# Shaping a minibinder for an actinomycete polyketide cyclase family protein

A proline sits within a helix at the middle of this binding site, with nonpolar residues to one side and a cluster of arginines to the other. The target is a polyketide cyclase/dehydrase/lipid transport protein from Actinomycetes, and the binder is a 73-residue minibinder with two helices.

Target sequence: MKDETALRTRRVEVTDPIATARRYDYTDAFEVRLPAPDPHPPETWLRGGISESPPWARRITSMLGFSEWQVIESGPDVVHLEMSLPLSHVVLVGRKVEPTRRTLTTALTHQRPVLSRLVWALIGPAHRRSARQIVTSSPDRGENPGHHAA

Starting binder: NEEEYDEFGYTPEERLEELKDNIKDYITFLESSLLIAIALGKKEGSKEKVIEYVSIAISLFIAWVDFNKKYLQ

The predicted pose of the binder on its target:
């Protein structure tokens, strides 16, 4: 189950410094506003959201050879993951831009332009729907945010 | 003011924005698959194979658009 509070996500302009510091062939960004300060560092909710992917999405990512994200940076307000595949190089950035505001930014470069563009166009609609769900992820539904429960 | 939501939780405005993004993917998919189909047909040295692979690419495109309309919109 994704989120019982029915959090609303928005596609936003890509402004994350990691995604704008260099040229990528494709970028997108999704934002959610939370009802209370976010108790989770970005790596926690991003990995939680990825792990909750539907079986068909996991099958597709397995067929594409996704196996392990490389953590470039992880801290209280940012996580920067990368994966380099034969077809493409993929960057994910989760960020707590404000205490109640998360973004998830995706950036990629096609290493085999025609085939990689085909593959990523094929999964584009599903990717954007997944990114909207991932940015709202709450890995521990029983946890009460906003208090010293840690 | 509450807004009208569809069965996927979108307002009409959000649905339009998602459709615009999907259309870009549809165009890219068609372009890329046709380029691949033509290259494969040329590698086999036959106009008949080019036509065959292009026909397959178009069929896959139509099926994929229908899938997205039914399950992801």
């Amino acid at each position: 189950m994704k989120d019982e509070t029915a959090l609303r996500t928005r596609r936003v302009e890509v402004t994350d410094p990691i995604a704008t510091a260099r040229r990528y062939d494709y970028t997108d960004a999704f934002e959610v506003r939370l009802p209370a300060p976010d108790p989770h560092p970005p790596e926690t909710w991003l990995r939680g959201g990825i792990s909750e992917s539907p079986p068909w999405a996991r099958r597709i990512t397995s067929m594409l050879g996704f196996s392990e994200w490389q953590v470039i940076e992880s801290g209280p307000d940012v996580v920067h993951l990368e994966m380099s595949l034969p077809l493409s190089h993929v960057v994910l950035v989760g960020r707590k831009v404000e205490p109640t505001r998360r973004t998830l930014t995706t950036a990629l470069t096609h290493q085999r332009p025609v085939l990689s563009r085909l593959v990523w166009a094929l999964i584009g609609p599903a990717h954007r729907r997944s990114a909207r769900q991932i940015v709202t992820s709450s890995p521990d539904r029983g946890e009460n945010p906003g208090h010293h429960a840690a | 003011n509450e807004e009208e939501y569809d069965e996927f939780g979108y307002t009409p405005e959000e649905r339009l924005e998602e459709l615009k993004d999907n259309i870009k993917d549809y165009i890219t998919f068609l372009e890329s698959s046709l380029l691949i189909a033509i290259a494969l047909g040329k590698k086999e040295g036959s106009k008949e194979k080019v036509i065959e692979y292009v026909s397959i690419a178009i069929s896959l495109f139509i099926a994929w658009v229908d899938f997205n309309k039914k399950y992801l919109q």

All structures and outcomes here come from a model that predicts structure, so real binding may differ.

Each mutant is built on, and compared with, the best design so far, called the reference. Substitutions are always in the binder and carry forward only when their mutant becomes the reference.

## The arginine cluster and its surroundings

What happens with glutamine in place of both Phe8 and Tyr10, and serine in place of Asn22?

Prediction: This mutant is expected to reduce affinity greatly. In the reference, loop residue Phe8 rests on target Arg129 and Tyr10 grazes target Arg132. Asn22, in the first helix, lies against target Pro125 and hydrogen bonds to target Arg128. The mutant cannot be placed reliably, so any of these changes could be responsible.

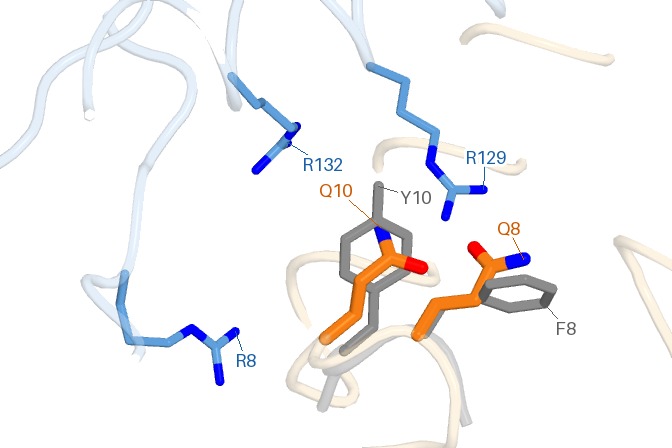
Glutamine in place of Phe8 and Tyr10, with old side chains gray, new ones orange, and target Arg8, Arg129 and Arg132 blue. Throughout, dashed lines are the polar contacts of just the one model drawn; the text follows the consensus of the predictions, so the two can differ.

What about tyrosine in place of Glu14 and leucine in place of Tyr71?

Prediction: The pair is computed to be highly unfavorable. Glu14, in the first helix, forms a salt bridge with target Arg8, while the backbone of Tyr71, in the second, hydrogen bonds to target Arg129. No dependable complex emerges, perhaps because tyrosine cannot supply the negative charge.

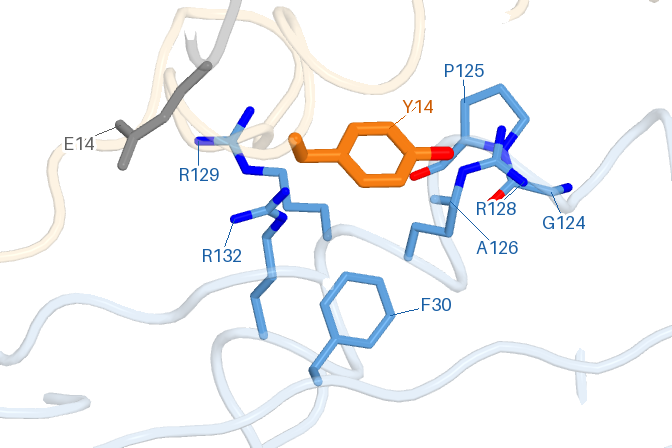
Tyrosine in place of Glu14, shown with target Arg128, Arg129 and Arg132.

How does the binder fare with tryptophan in place of Tyr10, alanine in place of Trp64 and methionine in place of Tyr71?

Prediction: These substitutions are expected to enhance affinity, and all three enter the reference. Trp10 lies against target Arg129 and Arg132, where a broad aromatic ring suits the flat, charged groups. Met71 trades a backbone hydrogen bond for nonpolar contact with target Trp56. In the second helix, Ala64 only brushes target Leu122, giving up tryptophan's hydrogen bond to that residue's backbone and its packing with target Ala121, Leu122 and Pro125.

Elsewhere, binder Glu18 gains a salt bridge to target Arg129, binder Phe67 meets target Leu122, and binder Phe8 reaches target Gln133, while binder Leu72 leaves target Ala126. Less bulk at position 64 may let the helices settle differently, but no single substitution can take the credit.

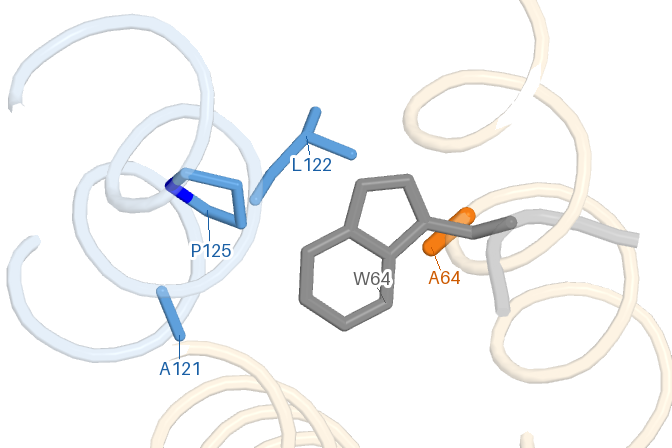
Alanine in place of Trp64, beside target Ala121, Leu122 and Pro125.

What follows from glutamine in place of Glu18 and serine in place of Leu72?

Prediction: By the model, this mutant is far less likely to bind. Glu18, in the first helix, pairs with target Arg129. Leu72, near the binder's end, packs against that arginine and target Pro125. Removing both charge and nonpolar bulk plausibly explains why no convincing bound arrangement is found.

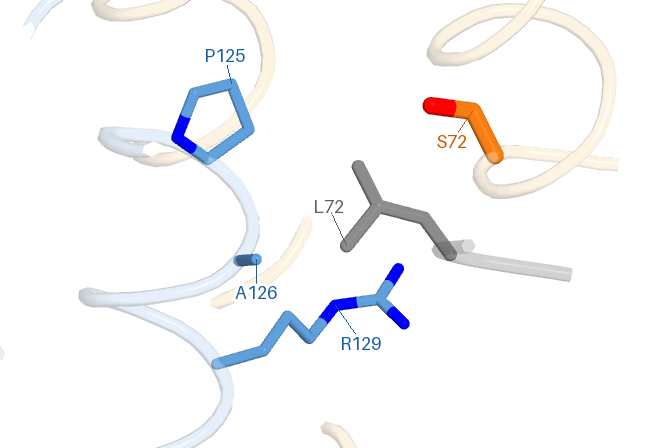
Serine in place of Leu72, shown with target Pro125, Ala126 and Arg129.

## The rim and the central helix

What is the effect of glutamine in place of Glu2, asparagine in place of Glu7 and glycine in place of Leu35?

Prediction: The combination is predicted to be harmful. Position 2 has no lasting contact either way. Light touches from Glu7 to target Arg129 and from Leu35 to target Val114 disappear, the binder shifts, and its Phe8 leaves target Arg129. Glycine may also loosen the first helix.

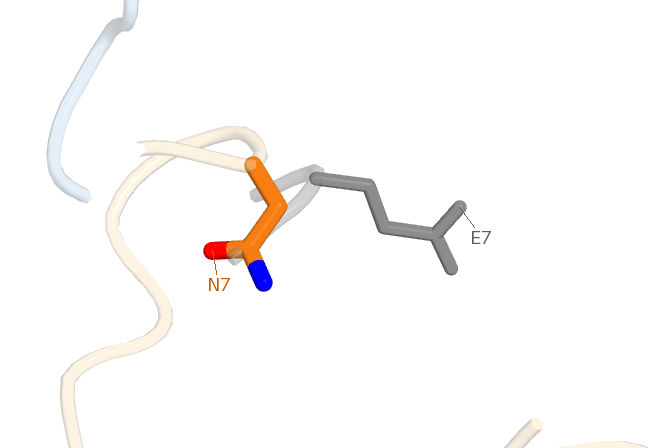
Asparagine in place of Glu7, with no target residue near enough to draw.

How about glutamate in place of Asp25 and isoleucine in place of Ala64?

Prediction: A large loss of affinity is expected. Asp25, in the first helix, nestles against target Ala121 and Pro125 and forms a salt bridge with target Arg128. The mutant's placement is uncertain. Glutamate keeps the charge but may be too long, or branched isoleucine may fit poorly in the second helix.

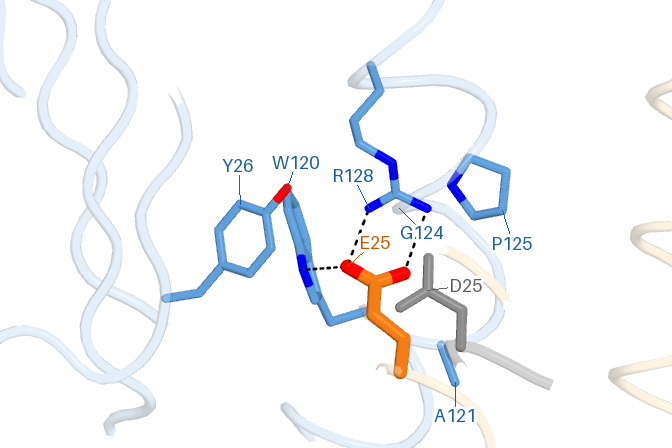
Glutamate in place of Asp25, shown with target Ala121, Pro125 and Arg128.

What comes of aspartate in place of Glu3 and glycine in place of Leu72?

Prediction: This pair is computed to be strongly unfavorable. Neither residue at position 3 holds a target contact. Gly72 keeps the backbone hydrogen bond to target Arg129 but loses leucine's packing there and on target Pro125, while binder Phe8 leaves target Arg129 and Gln133. This suggests that the side chain at position 72 matters beyond its backbone bond.

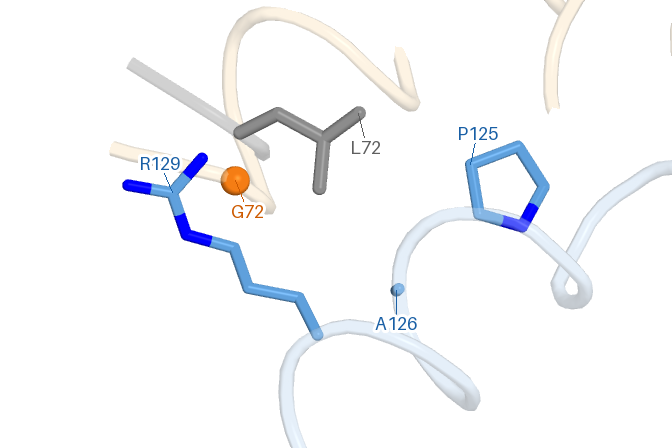
Glycine in place of Leu72, near target Pro125, Ala126 and Arg129.

What if the binder has lysine in place of Glu2 and arginine in place of Glu18?

Prediction: Binding becomes much less likely, by the model. Glu2 has no regular partner, but Glu18 pairs with target Arg129. An arginine there would face a like charge, which may be why the mutant finds no reliable position.

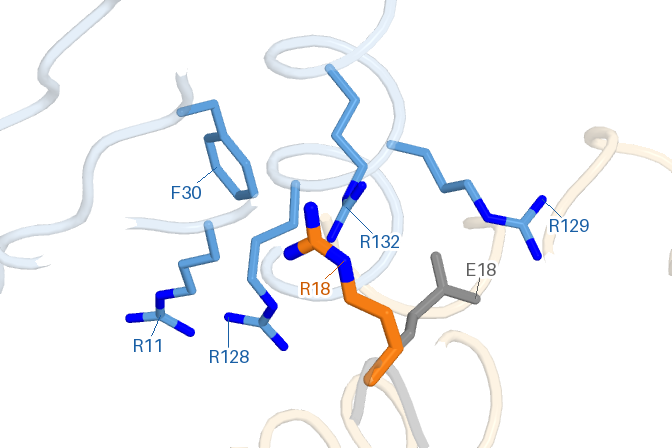
Arginine in place of Glu18, shown with target Arg11, Arg128, Arg129 and Arg132.

How do arginine in place of Glu2, aspartate in place of Glu14 and asparagine in place of Asp25 affect the design?

Prediction: Together they are predicted to be very harmful. In the reference, Glu14 and Asp25 form salt bridges with target Arg8 and Arg128, respectively. The mutant gives no trustworthy complex. Shortening one acid, neutralizing another and reversing the charge at position 2 probably suits this positive surface poorly.

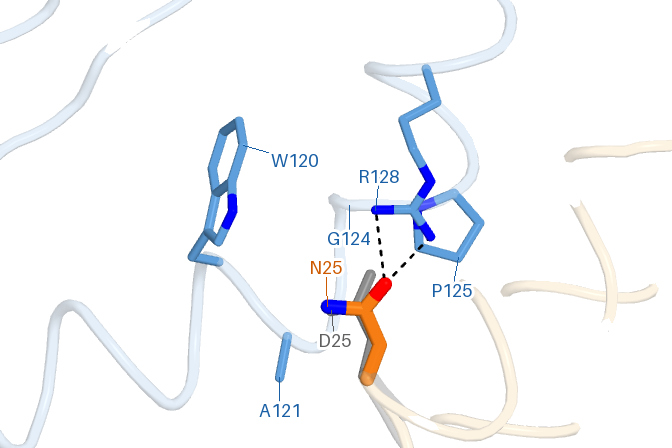
Asparagine in place of Asp25, shown with target Ala121, Pro125 and Arg128.

## The two ends of the site

What does tyrosine in place of both Phe8 and Leu72 do?

Prediction: The mutant is expected to reduce affinity. Tyr8 loses phenylalanine's contacts with target Arg129 and Gln133. Tyr72 still leans on target Arg129 but lacks leucine's backbone hydrogen bond and its contact with target Pro125. Either set of losses could contribute.

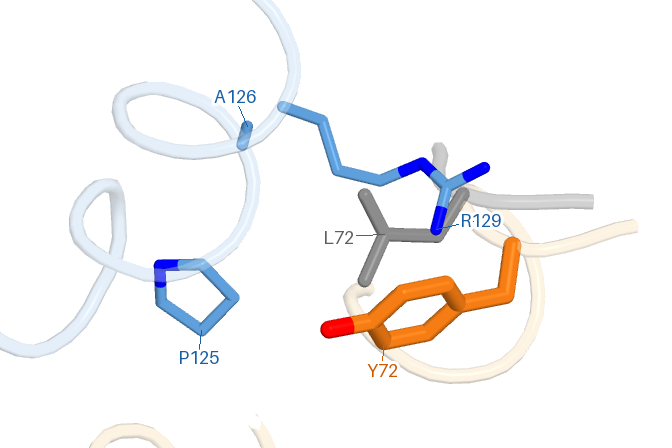
Tyrosine in place of Leu72, near target Pro125, Ala126 and Arg129.

What about isoleucine in place of Leu35 and proline in place of Lys47?

Prediction: The pair is predicted to be helpful, and this mutant becomes the reference. Ile35 sits against target Val114, which leucine only skims, matching two nonpolar side chains. Position 47 has no persistent contact before or after, though proline might steady the start of the second helix. The gain comes despite binder Phe8 losing contact with target Arg129 and Gln133.

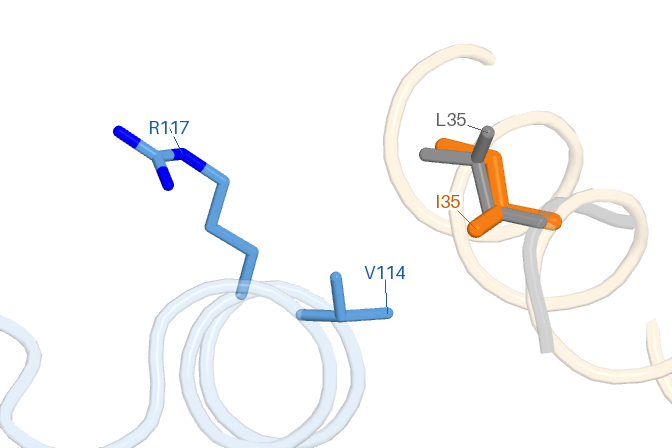
Isoleucine in place of Leu35, beside target Val114 and Arg117.

What happens with leucine in place of Glu14 and phenylalanine in place of Leu72?

Prediction: Affinity is expected to fall sharply. Leu14 exchanges the salt bridge to target Arg8 for faint contact with target Thr9 and Arg132. Phe72 covers target Pro125, Ala126 and Arg129 but drops the backbone hydrogen bond. The lost polar contacts may outweigh both the added packing and a new salt bridge from binder Glu18 to target Arg132.

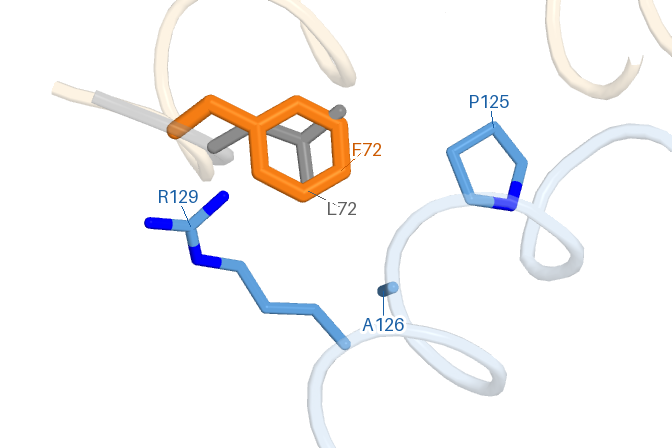
Phenylalanine in place of Leu72, near target Pro125, Ala126 and Arg129.

How does the design respond to aspartate in place of Trp10 and leucine in place of Ile35?

Prediction: The pair is predicted to be harmless, with no clear gain, so the reference stays. Asp10 replaces tryptophan's packing with a salt bridge to target Arg132, and binder Phe8 settles against target Arg129, Arg132 and Gln133. Leu35 keeps the contact with target Val114, suggesting that isoleucine is not essential there.

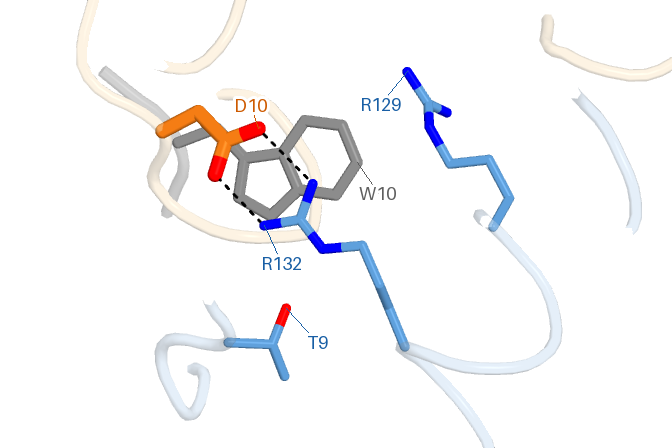
Aspartate in place of Trp10, shown with target Thr9, Arg129 and Arg132.

## Around the target's proline

What results from phenylalanine in place of Trp10 and tyrosine in place of Asp25?

Prediction: The model makes this mutant far less likely to bind. Its position on the target is unresolved. Phenylalanine offers a smaller ring to target Arg129 and Arg132, while tyrosine removes the charge that pairs with target Arg128 and may crowd target Ala121 and Pro125.

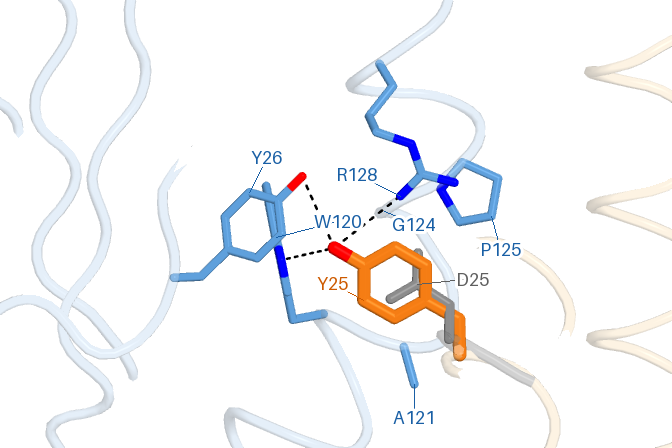
Tyrosine in place of Asp25, shown with target Ala121, Pro125 and Arg128.

And methionine in place of Phe8, with aspartate in place of Asn68?

Prediction: This mutant is computed to be very unfavorable. Position 8 has no stable contact in either design. Asn68, in the second helix, donates a hydrogen bond to the backbone of target Leu122, which aspartate cannot do. Asp68 stays on target Pro125 and pairs with target Arg129, apparently at its neighbors' expense. Binder Trp10 loses its packing on that arginine as binder Met71 gains it, binder Glu18 switches its salt bridge to target Arg132, and binder Leu72 leaves target Pro125.

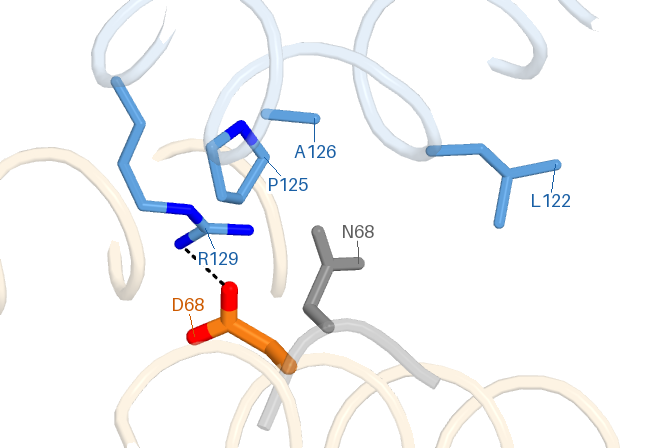
Aspartate in place of Asn68, near target Leu122, Pro125 and Arg129.

## The nonpolar patch

What is the effect of valine in place of Ser32 and isoleucine in place of Phe67?

Prediction: These substitutions are expected to reduce affinity. Ser32, in the first helix, rests on target Leu118, and valine extends that contact to target Val114 and Arg117. However, binder Ile35 loses target Val114, and Ile67 lacks phenylalanine's light contacts with target Ile60 and Leu122. Valine may simply displace existing packing.

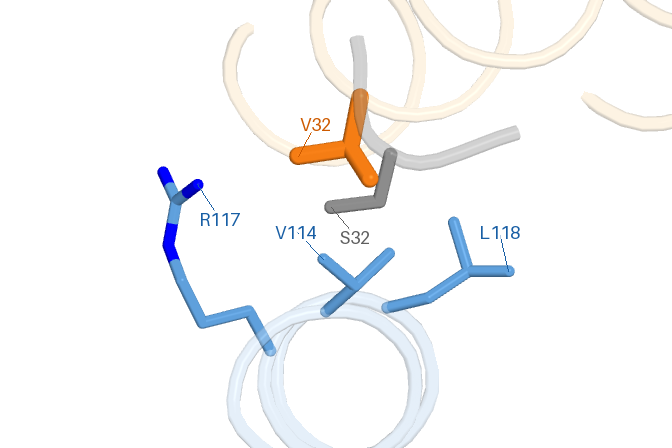
Valine in place of Ser32, beside target Val114, Arg117 and Leu118.

What follows from alanine in place of Ser33 and lysine in place of Ser59?

Prediction: The pair is computed to be favorable, and both join the reference. Position 33 only grazes target Leu118 before and after, and position 59, in the second helix, has no steady partner. The contacts do not explain the gain, though both new residues generally favor helices more than serine does.

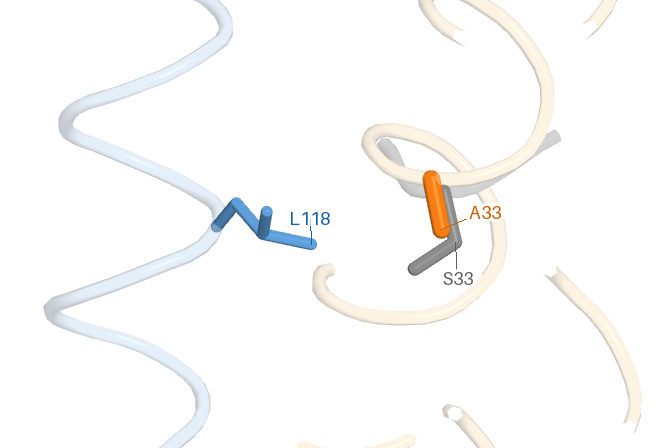
Alanine in place of Ser33, near target Leu118.

## The whole interface

The best design carries Trp10, Ala33, Ile35, Pro47, Lys59, Ala64 and Met71. By the model, it is far more likely to bind than the starting binder, and its interface is predicted with confidence.

Final binder: NEEEYDEFGWTPEERLEELKDNIKDYITFLESALIIAIALGKKEGSPEKVIEYVSIAIKLFIAAVDFNKKMLQ

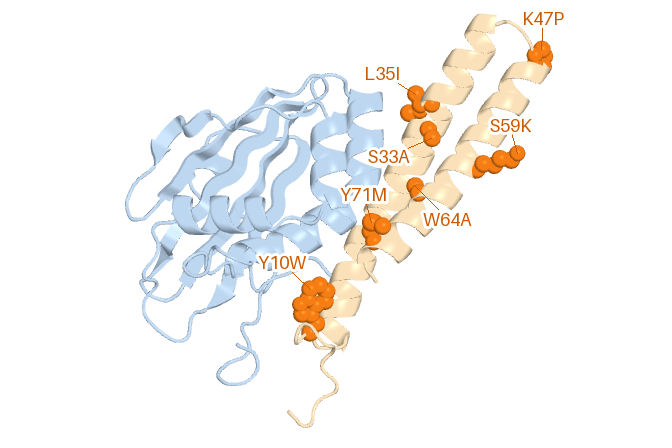
The final complex, with the target pale blue, the binder pale orange and side chains that differ from the start as orange spheres.

The predictions favor acids facing the target's arginines: binder Glu18 with target Arg129, binder Asp21 with target Arg11, and the short binder Asp25 with target Arg128. Around target Pro125, they favor hydrogen-bonding asparagines at binder positions 22 and 68 and leucine at 72. Binder position 10 appears to accept either tryptophan or aspartate beside target Arg132.

Nonpolar side chains suit the rest of the site. Binder Phe29 and Phe67 meet target Leu122, binder Ile35 and Ile36 cover target Val114, and binder Met71 reaches target Trp56.

The predictions disfavor mutants that replace binder Glu14, Glu18 or Asp25, put an acid at position 68, or exchange Leu72 for a tiny or aromatic residue. Because every mutant combines substitutions, these preferences for individual positions remain inferences.